The target is a DUF3253 domain-containing protein from Sphingomonadales: MTEQADGSCDATEAIMTLLAARAADATICPSEVARALAADWRAAMPRVHAAVDRLVDGKHVRLSWKGSLMAARDGPYRIGRSTKPDTPPT

The starting design is a 93-residue minibinder: NNLPPSERLSAEEAEDISDAMDMALDDMSPVRGSRLYRRVERQFARIRRALKRRDRRRARRHLRRAWRIFQRINRARPMGRAKKMFLAMLDLV

The two are predicted to dock like this:
């Protein structure tokens, strides 16, 4: 399958935009991201998954299922913000 | 005096099952277009109708049918990620 760099960038932007619009502890599902990208959201799901994998590798997001963090994407998941990287120490 | 909610899916549960179905279909892409894959798609379409109605019993019925078809696919060509999606959905219904 041919990878589309523009589609990957669009999915990355959608993920980060949706997370930014939510509370810091909120999570979103990948189909919500896909719906933001296209009317035919099922066709957009592979782009979402690829963008998620990239964002996890870059430590920009974390994955969870039923409230428990996932080490790797090998099951259903929700997408959340990473731990706050700039929390001041006390 | 409300009836127990055990027969009704929550909105969150329905969303999670819908997402897992999409991910399972994506993970089965190597067999996309096969007769068995199309049979899973038809069961998933019935599950989506049940999810719109929050109908746990009907979603479980069609999911179990889809699971049996998937087991035939998985025996011929193992698909570990897709298997995990099915098991997670079965746990929710």
């Amino acid at each position: 399958m041919t990878e589309q760099a523009d589609g990957s960038c669009d999915a990355t932007e959608a993920i980060m935009t949706l997370l930014a619009a939510r509370a810091a502890d909120a999570t979103i599902c990948p189909s919500e991201v896909a719906r933001a990208l296209a009317a035919d959201w099922r066709a957009a799901m592979p782009r979402v998954h690829a963008a998620v994998d990239r964002l996890v590798d870059g430590k920009h997001v974390r994955l969870s299922w039923k409230g428990s963090l996932m080490a790797a994407r090998d099951g259903p998941y929700r997408i959340g913000r990473s731990t706050k990287p700039d929390t001041p120490p006390t | 005096n409300n009836l127990p909610p055990s027969e009704r899916l929550s909105a969150e549960e329905a969303e999670d099952i819908s997402d897992a179905m999409d991910m399972a279909l994506d993970d089965m892409s190597p067999v996309r277009g096969s007769r068995l894959y199309r049979r899973v798609e038809r069961q998933f379409a019935r599950i989506r109708r049940a999810l719109k109605r929050r109908d746990r019993r009907r979603a479980r019925r069609h999911l179990r049918r889809a699971w049996r078809i998937f087991q035939r696919i998985n025996r011929a060509r193992p698909m570990g990620r897709a298997k995990k999606m099915f098991l997670a959905m079965l746990d929710l219904v």

The target site mixes nonpolar side chains (Pro30, Trp41, Met45, Trp65, Pro76) with basic ones (Arg35, Arg42, Lys66, Arg73, Arg78) and the acidic Asp40 and Asp74. Every structure and binding outcome here comes from computation, not measurement.

Each variant edits the reference, meaning the best binder so far. Initially that is the starting design, which has no reliably predicted pose on the target.

## Variant 1: M23E and K84L

Modeled together, M23E and K84L appear to impair binding. The binder trades a nonpolar side chain for an acid in helix 1 and loses a positive charge in helix 4. Neither design has a reliable pose, so contacts cannot explain the drop.

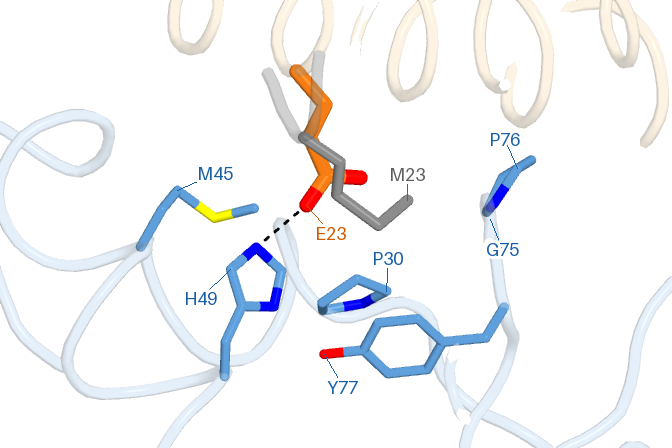
M23E near target Pro30, Met45 and Pro76, with the old side chain gray, the new one orange and target residues blue. Throughout, dashed lines are the polar contacts of just the one model drawn; the discussion ignores those that don't recur across predictions.

## Variant 2: D26V and M85W

With D26V and M85W, the predicted hold is neither tighter nor looser. Helix 1 loses an acid and helix 4 gains a bulky aromatic ring, but the binder's placement remains uncertain.

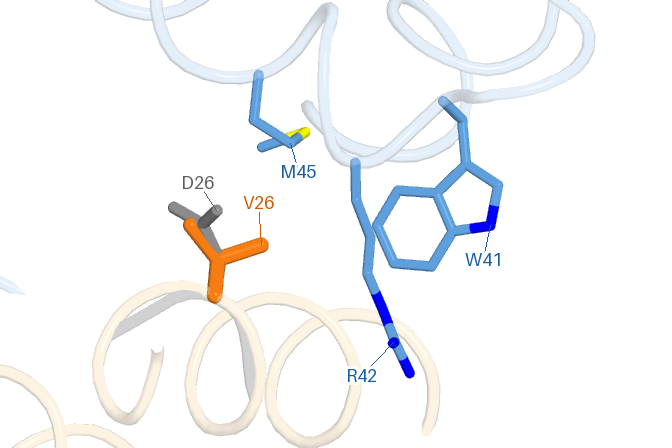
D26V near target Trp41, Arg42 and Met45, with the old binder laid onto the new pose.

## Variant 3: E15W and K84A

The computed result for E15W and K84A is a decrease in binding. Two charged binder residues, in helices 1 and 4, become nonpolar. There is still no trustworthy pose to interpret.

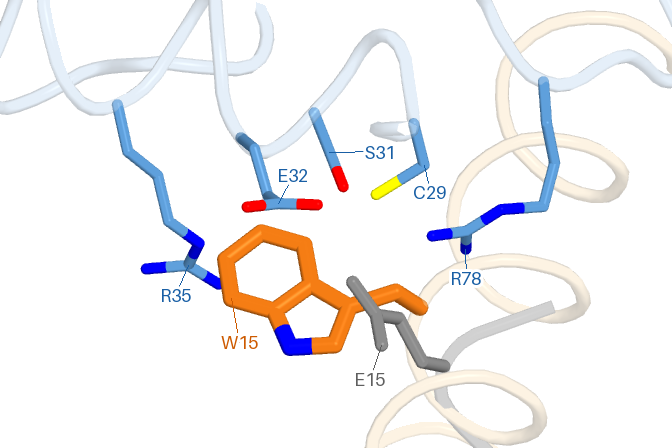
E15W near target Cys29, Arg35 and Arg78.

## Variant 4: S18P and D91Y

In the model, S18P and D91Y appear to weaken binding. Proline may disrupt the binder's helix 1, but tyrosine also replaces an acid in helix 4, and no dependable contacts help separate their effects.

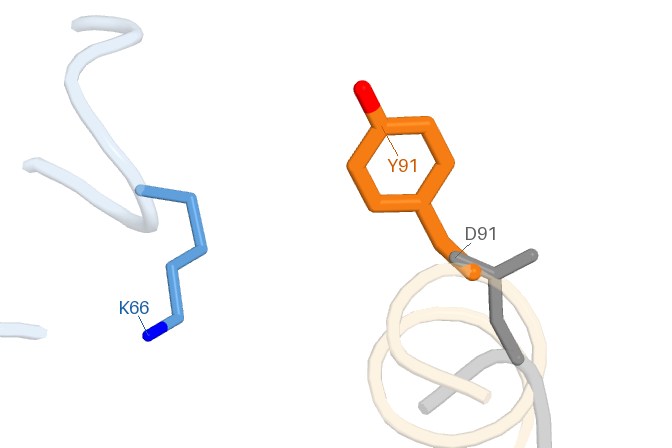
D91Y near target Lys66.

## Variant 5: S18T and L92V

S18T and L92V leave the predicted grip about the same. A pose does emerge, with binder Val92 against target Lys66 and binder Thr18 making no consistent contact. The starting design remains the reference.

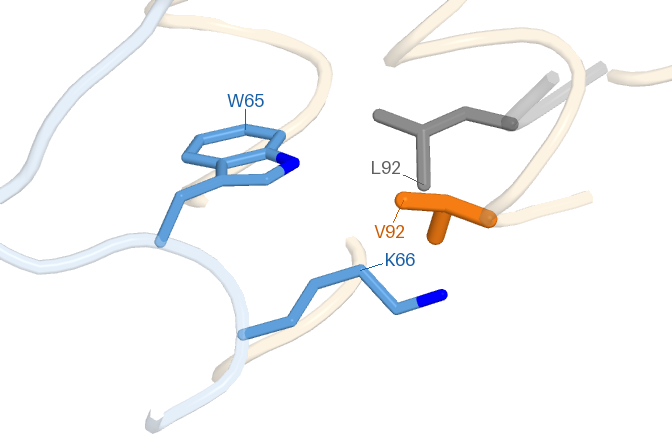
L92V near target Trp65 and Lys66.

## Variant 6: E15R and M23Q

For E15R and M23Q, the prediction is a large increase in binding, and this becomes the reference. In helix 1, binder Arg15 hydrogen-bonds to the backbone of target Thr27 and lies against target Arg78 despite their like charges. Binder Gln23 rests on the target's Pro30 and Pro76 and hydrogen-bonds to its backbone at Tyr77.

These long polar side chains may help fix the helix in place, though neither edit can take the credit alone.

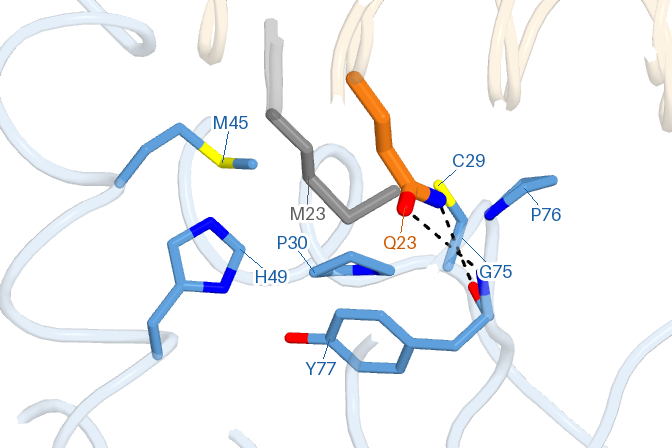
M23Q near target Pro30, Pro76 and Tyr77.

## Variant 7: R15S and Q23I

Modeling R15S with Q23I suggests greatly impaired binding. The pose becomes uncertain. Serine may be too short to reach target Thr27, and isoleucine's side chain cannot reproduce glutamine's hydrogen bond to target Tyr77.

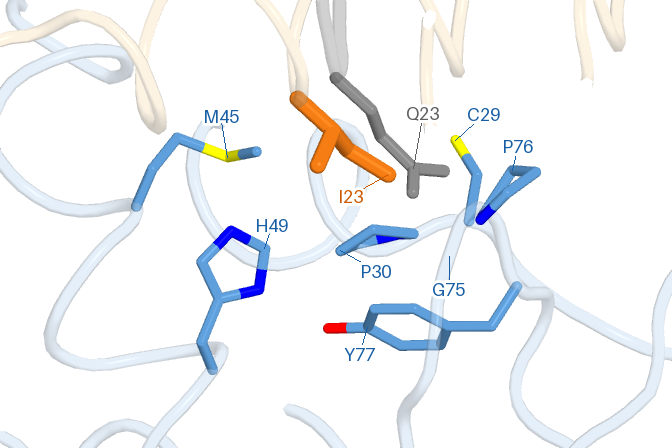
Q23I near target Pro30, Pro76 and Tyr77.

## Variant 8: A88L and L92Y

After A88L and L92Y, the expected hold is far looser. In the reference, these helix 4 positions meet target Pro76 and Lys66, respectively. Enlarging both leaves no reliable pose, perhaps because this face of the binder has little spare room.

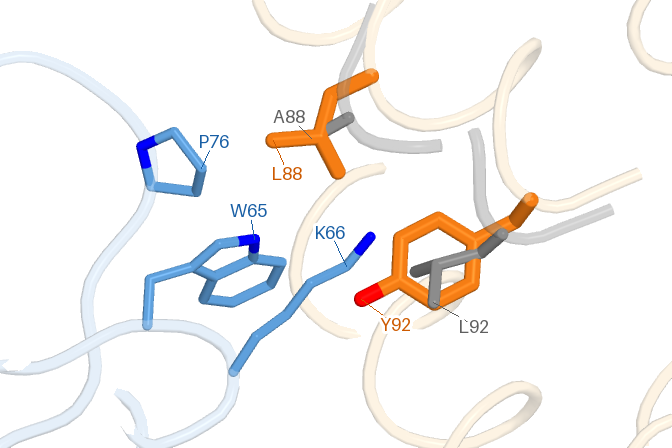
A88L and L92Y near target Trp65, Lys66 and Pro76.

## Variant 9: D22M and D91L

D22M and D91L bring a large decrease in computed binding. Binder Asp22, in helix 1, hydrogen-bonds to target Ser31 and forms a salt bridge with target Arg35. Methionine preserves the packing against target Ser31 and Trp41 but loses both polar links. That seems the likelier cause, since binder position 91 gives up only a glancing contact with target Lys66.

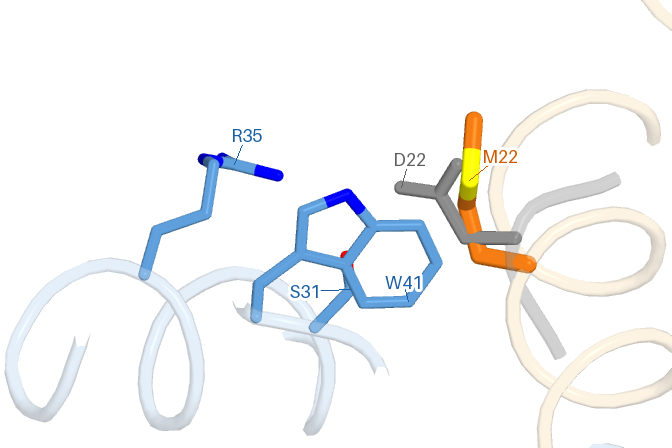
D22M near target Ser31, Arg35 and Trp41.

## Variant 10: Q23M and D26A

As modeled, Q23M and D26A appear to enhance binding, and both carry forward into a new reference. The restored binder Met23 still sits on target Pro30 and Pro76, while binder Ala26 keeps the contact with target Met45. Hydrogen bonds to target Tyr77 and His49 disappear.

Elsewhere, binder Leu25 gains contact with target Arg42, and binder Ala20 leaves target Trp65. Nonpolar side chains may suit this patch because burying polar groups can cost more than their hydrogen bonds repay.

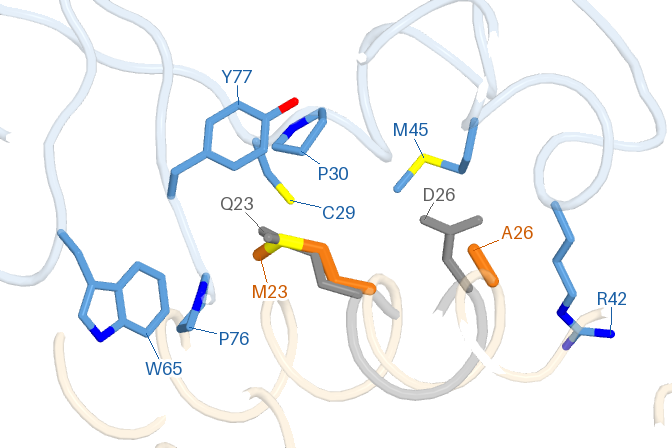
Q23M and D26A near target Pro30, Arg42, Met45 and Pro76.

## Variant 11: R32K and E41D

R32K and E41D make the predicted hold much looser, although both preserve charge. In a binder loop, Lys32 keeps the salt bridge to target Asp40 but loses arginine's packing against target Arg42. In helix 2, binder Asp41 loses glutamate's salt bridge to that same Arg42, probably because it is one carbon shorter. New packing by binder Ala20 and Ala26 does not appear to compensate.

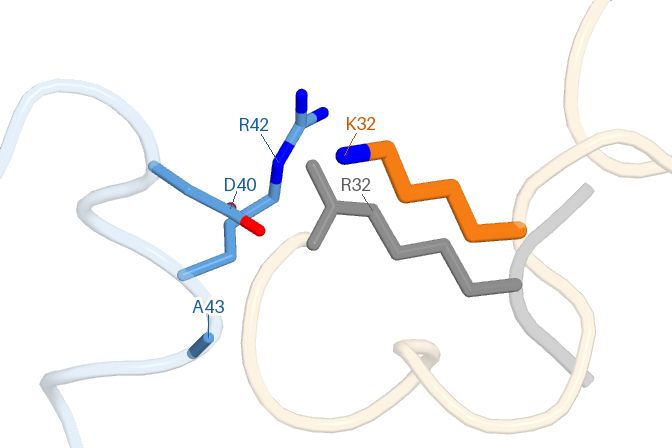
R32K near target Asp40, Arg42 and Ala43.

## Variant 12: R35V and L92I

For R35V and L92I, computed binding shows essentially no change, so the reference stays. Binder position 35, in helix 2, has no stable target contact either way. Binder Ile92 only grazes target Lys66, where leucine packs more fully, a loss that seems tolerable.

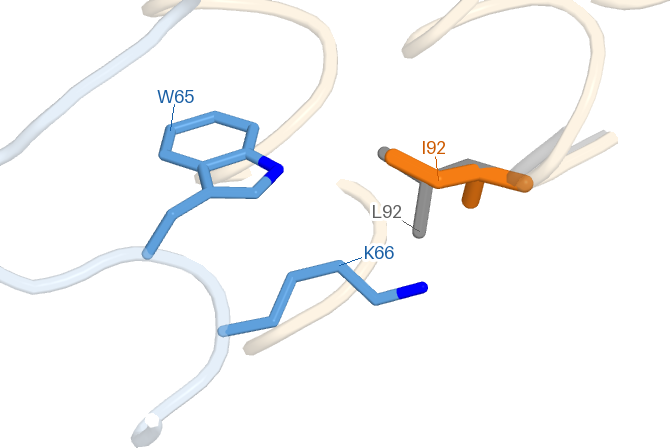
L92I near target Trp65 and Lys66.

## Variant 13: D16A and A88G

When D16A and A88G are modeled, binding appears severely impaired, and the pose is no longer reliable. In the reference, binder Asp16 lies against target Trp65 and pairs with target Arg78, a salt bridge alanine cannot make. Glycine at binder position 88 removes the methyl group that meets target Pro76 and may destabilize helix 4. Either could be responsible.

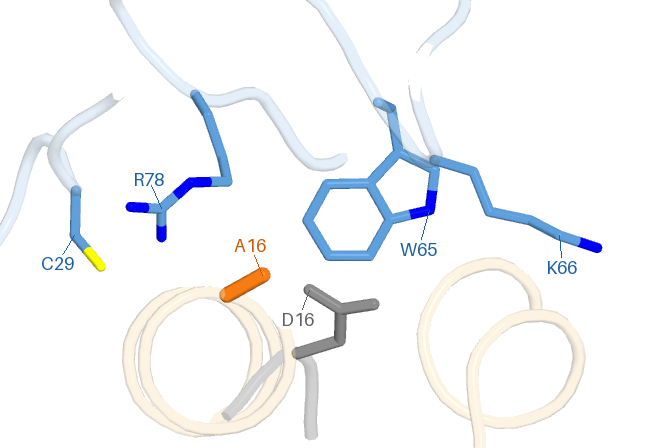
D16A near target Trp65, Lys66 and Arg78.

## Variant 14: R15Q and R32E

With R15Q and R32E, the expected grip loosens. Binder Gln15 loses the hydrogen bond to target Thr27 and only brushes target Arg78, which also loses its salt bridge with binder Asp16. Binder Glu32 puts a negative charge beside target Asp40, likely turning attraction into repulsion.

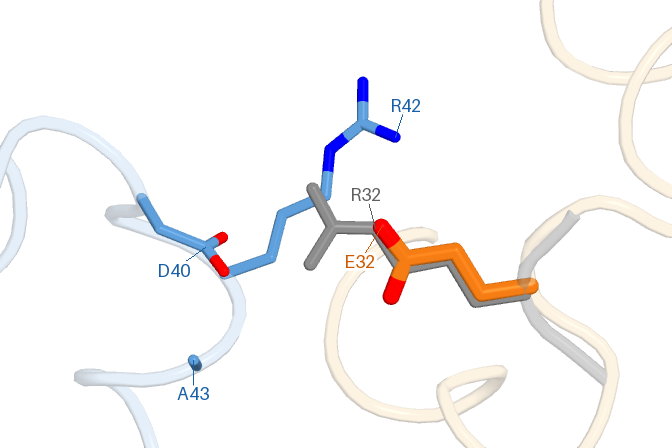
R32E near target Asp40, Arg42 and Ala43.

## Variant 15: A26S and E41R

The prediction for A26S and E41R is a steep decrease in binding. Binder Ser26 keeps alanine's contact with target Met45, whereas binder Arg41 replaces the salt bridge to target Arg42 with two neighboring positive charges. The reversal is the stronger suspect, though serine's polarity could contribute.

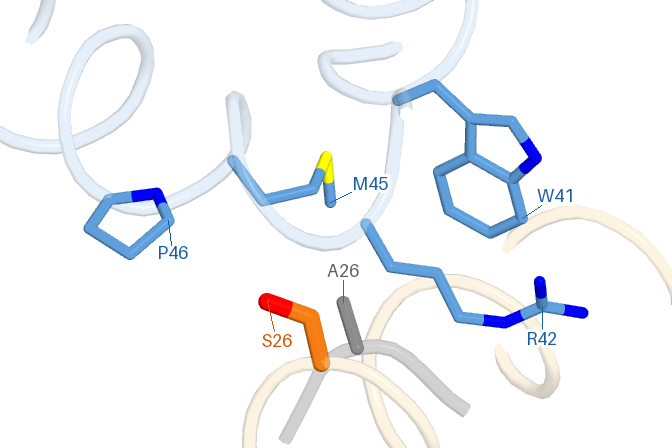
A26S near target Trp41, Arg42 and Met45.

## Variant 16: D16I and E41Q

Modeled as a pair, D16I and E41Q appear to weaken binding greatly. They remove the binder acids that pair with target Arg78 and Arg42, respectively. Losing salt bridges in two parts of the site may be why no clear pose remains.

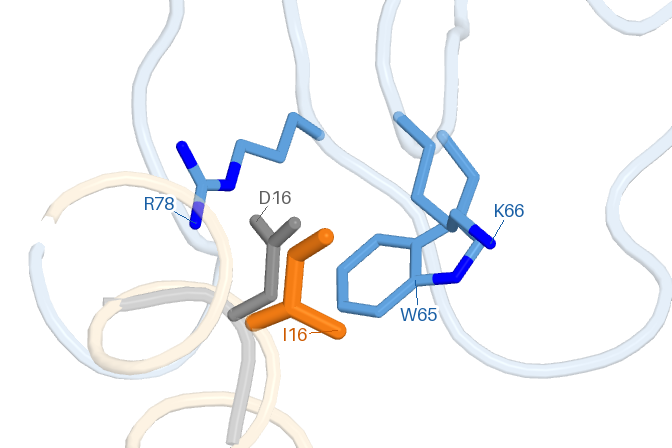
D16I near target Trp65, Lys66 and Arg78, with the variant laid onto the reference pose.

## Variant 17: R32E and M85L

R32E and M85L give a looser predicted hold. Binder Glu32 loses the salt bridge to target Asp40 and scarcely reaches target Arg42. In helix 4, binder Leu85 retains methionine's contact with target Pro76 but not with Gly75. Both variants containing R32E fare worse, which points toward that edit without isolating it.

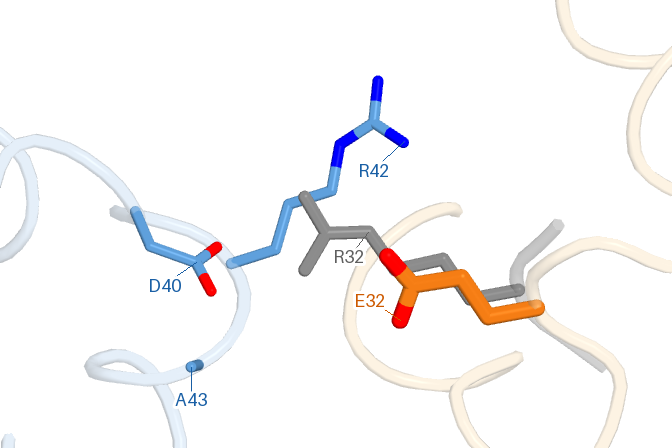
R32E beside target Asp40, Arg42 and Ala43.

## Variant 18: R15Q and D16Q

The computed change in binding for R15Q and D16Q is negligible, and the reference stays. The hydrogen bond to target Thr27 and one salt bridge to target Arg78 are lost. However, binder Gln16 rests against target Trp65 and Lys66, while binder Asp19 and Met23 gain contacts with target Trp65 and Tyr77, respectively. The extra packing may offset the losses.

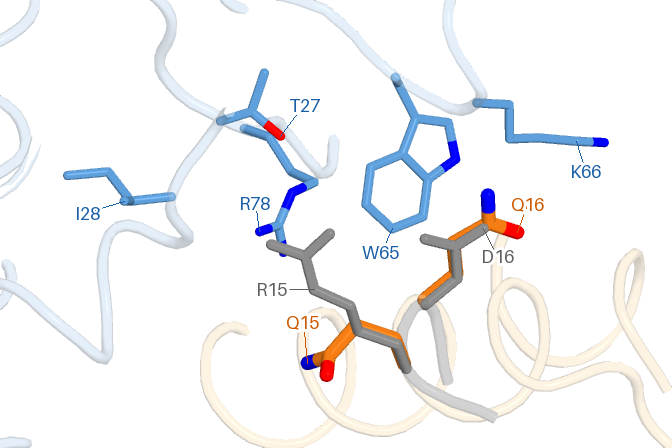
R15Q and D16Q near target Thr27, Trp65, Lys66 and Arg78.

## Variant 19: D19Y and D22V

In the model, D19Y and D22V appear to impair binding sharply, leaving the placement uncertain. In the reference, binder Asp19 touches target Cys29 and pairs with target Arg78, while binder Asp22 engages target Ser31 and Arg35. Tyrosine and valine can supply neither salt bridge, which plausibly unseats helix 1.

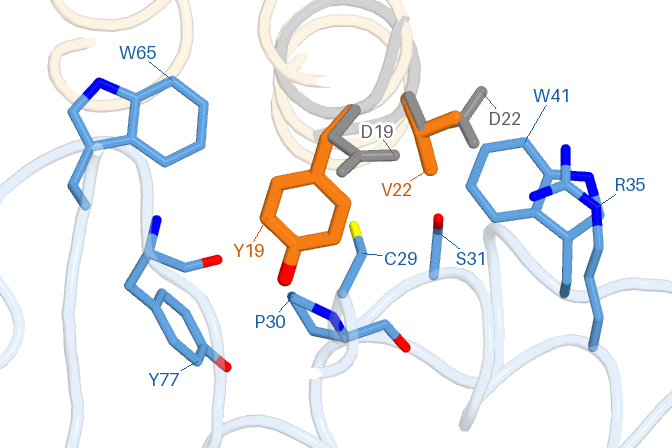
D19Y and D22V near target Cys29, Ser31 and Arg35, with the variant laid onto the reference pose.

## What the predictions favor

The best design is variant 10, predicted to bind far better than the start, from which it differs by E15R and D26A: NNLPPSERLSAEEARDISDAMDMALADMSPVRGSRLYRRVERQFARIRRALKRRDRRRARRHLRRAWRIFQRINRARPMGRAKKMFLAMLDLV

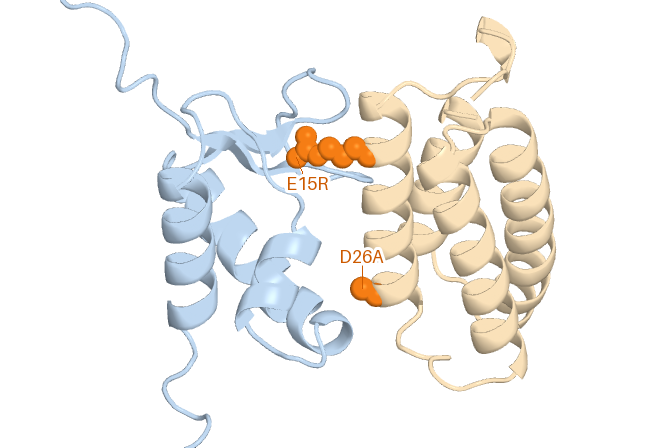
The final complex, with the target pale blue, the binder pale orange and side chains that differ from the start as orange spheres.

The predictions favor binder acids facing the target's arginines: Asp16 and Asp19 at target Arg78, Asp22 at target Arg35, and the longer Glu41 at target Arg42. Binder Arg32 supplies the opposite charge for target Asp40. Binder Arg15 reaches the target backbone, although glutamines at both 15 and 16 do about as well.

On the nonpolar patch, they favor binder Met23 against target Pro30 and Pro76, together with a small Ala26 against target Met45. The binder's helix 4 adds Met85 and Ala88 at target Pro76, Leu92 at target Lys66, and a salt bridge from Lys84 to target Asp74. Position 92 appears to accept similar aliphatic side chains.

Because the edits come in pairs, these individual preferences are inferences. With that limit, the predictions argue against nonpolar replacements for the binder's salt-bridging acids, shortening Glu41, reversing the charge at 32 or 41, and enlarging 88 and 92 together.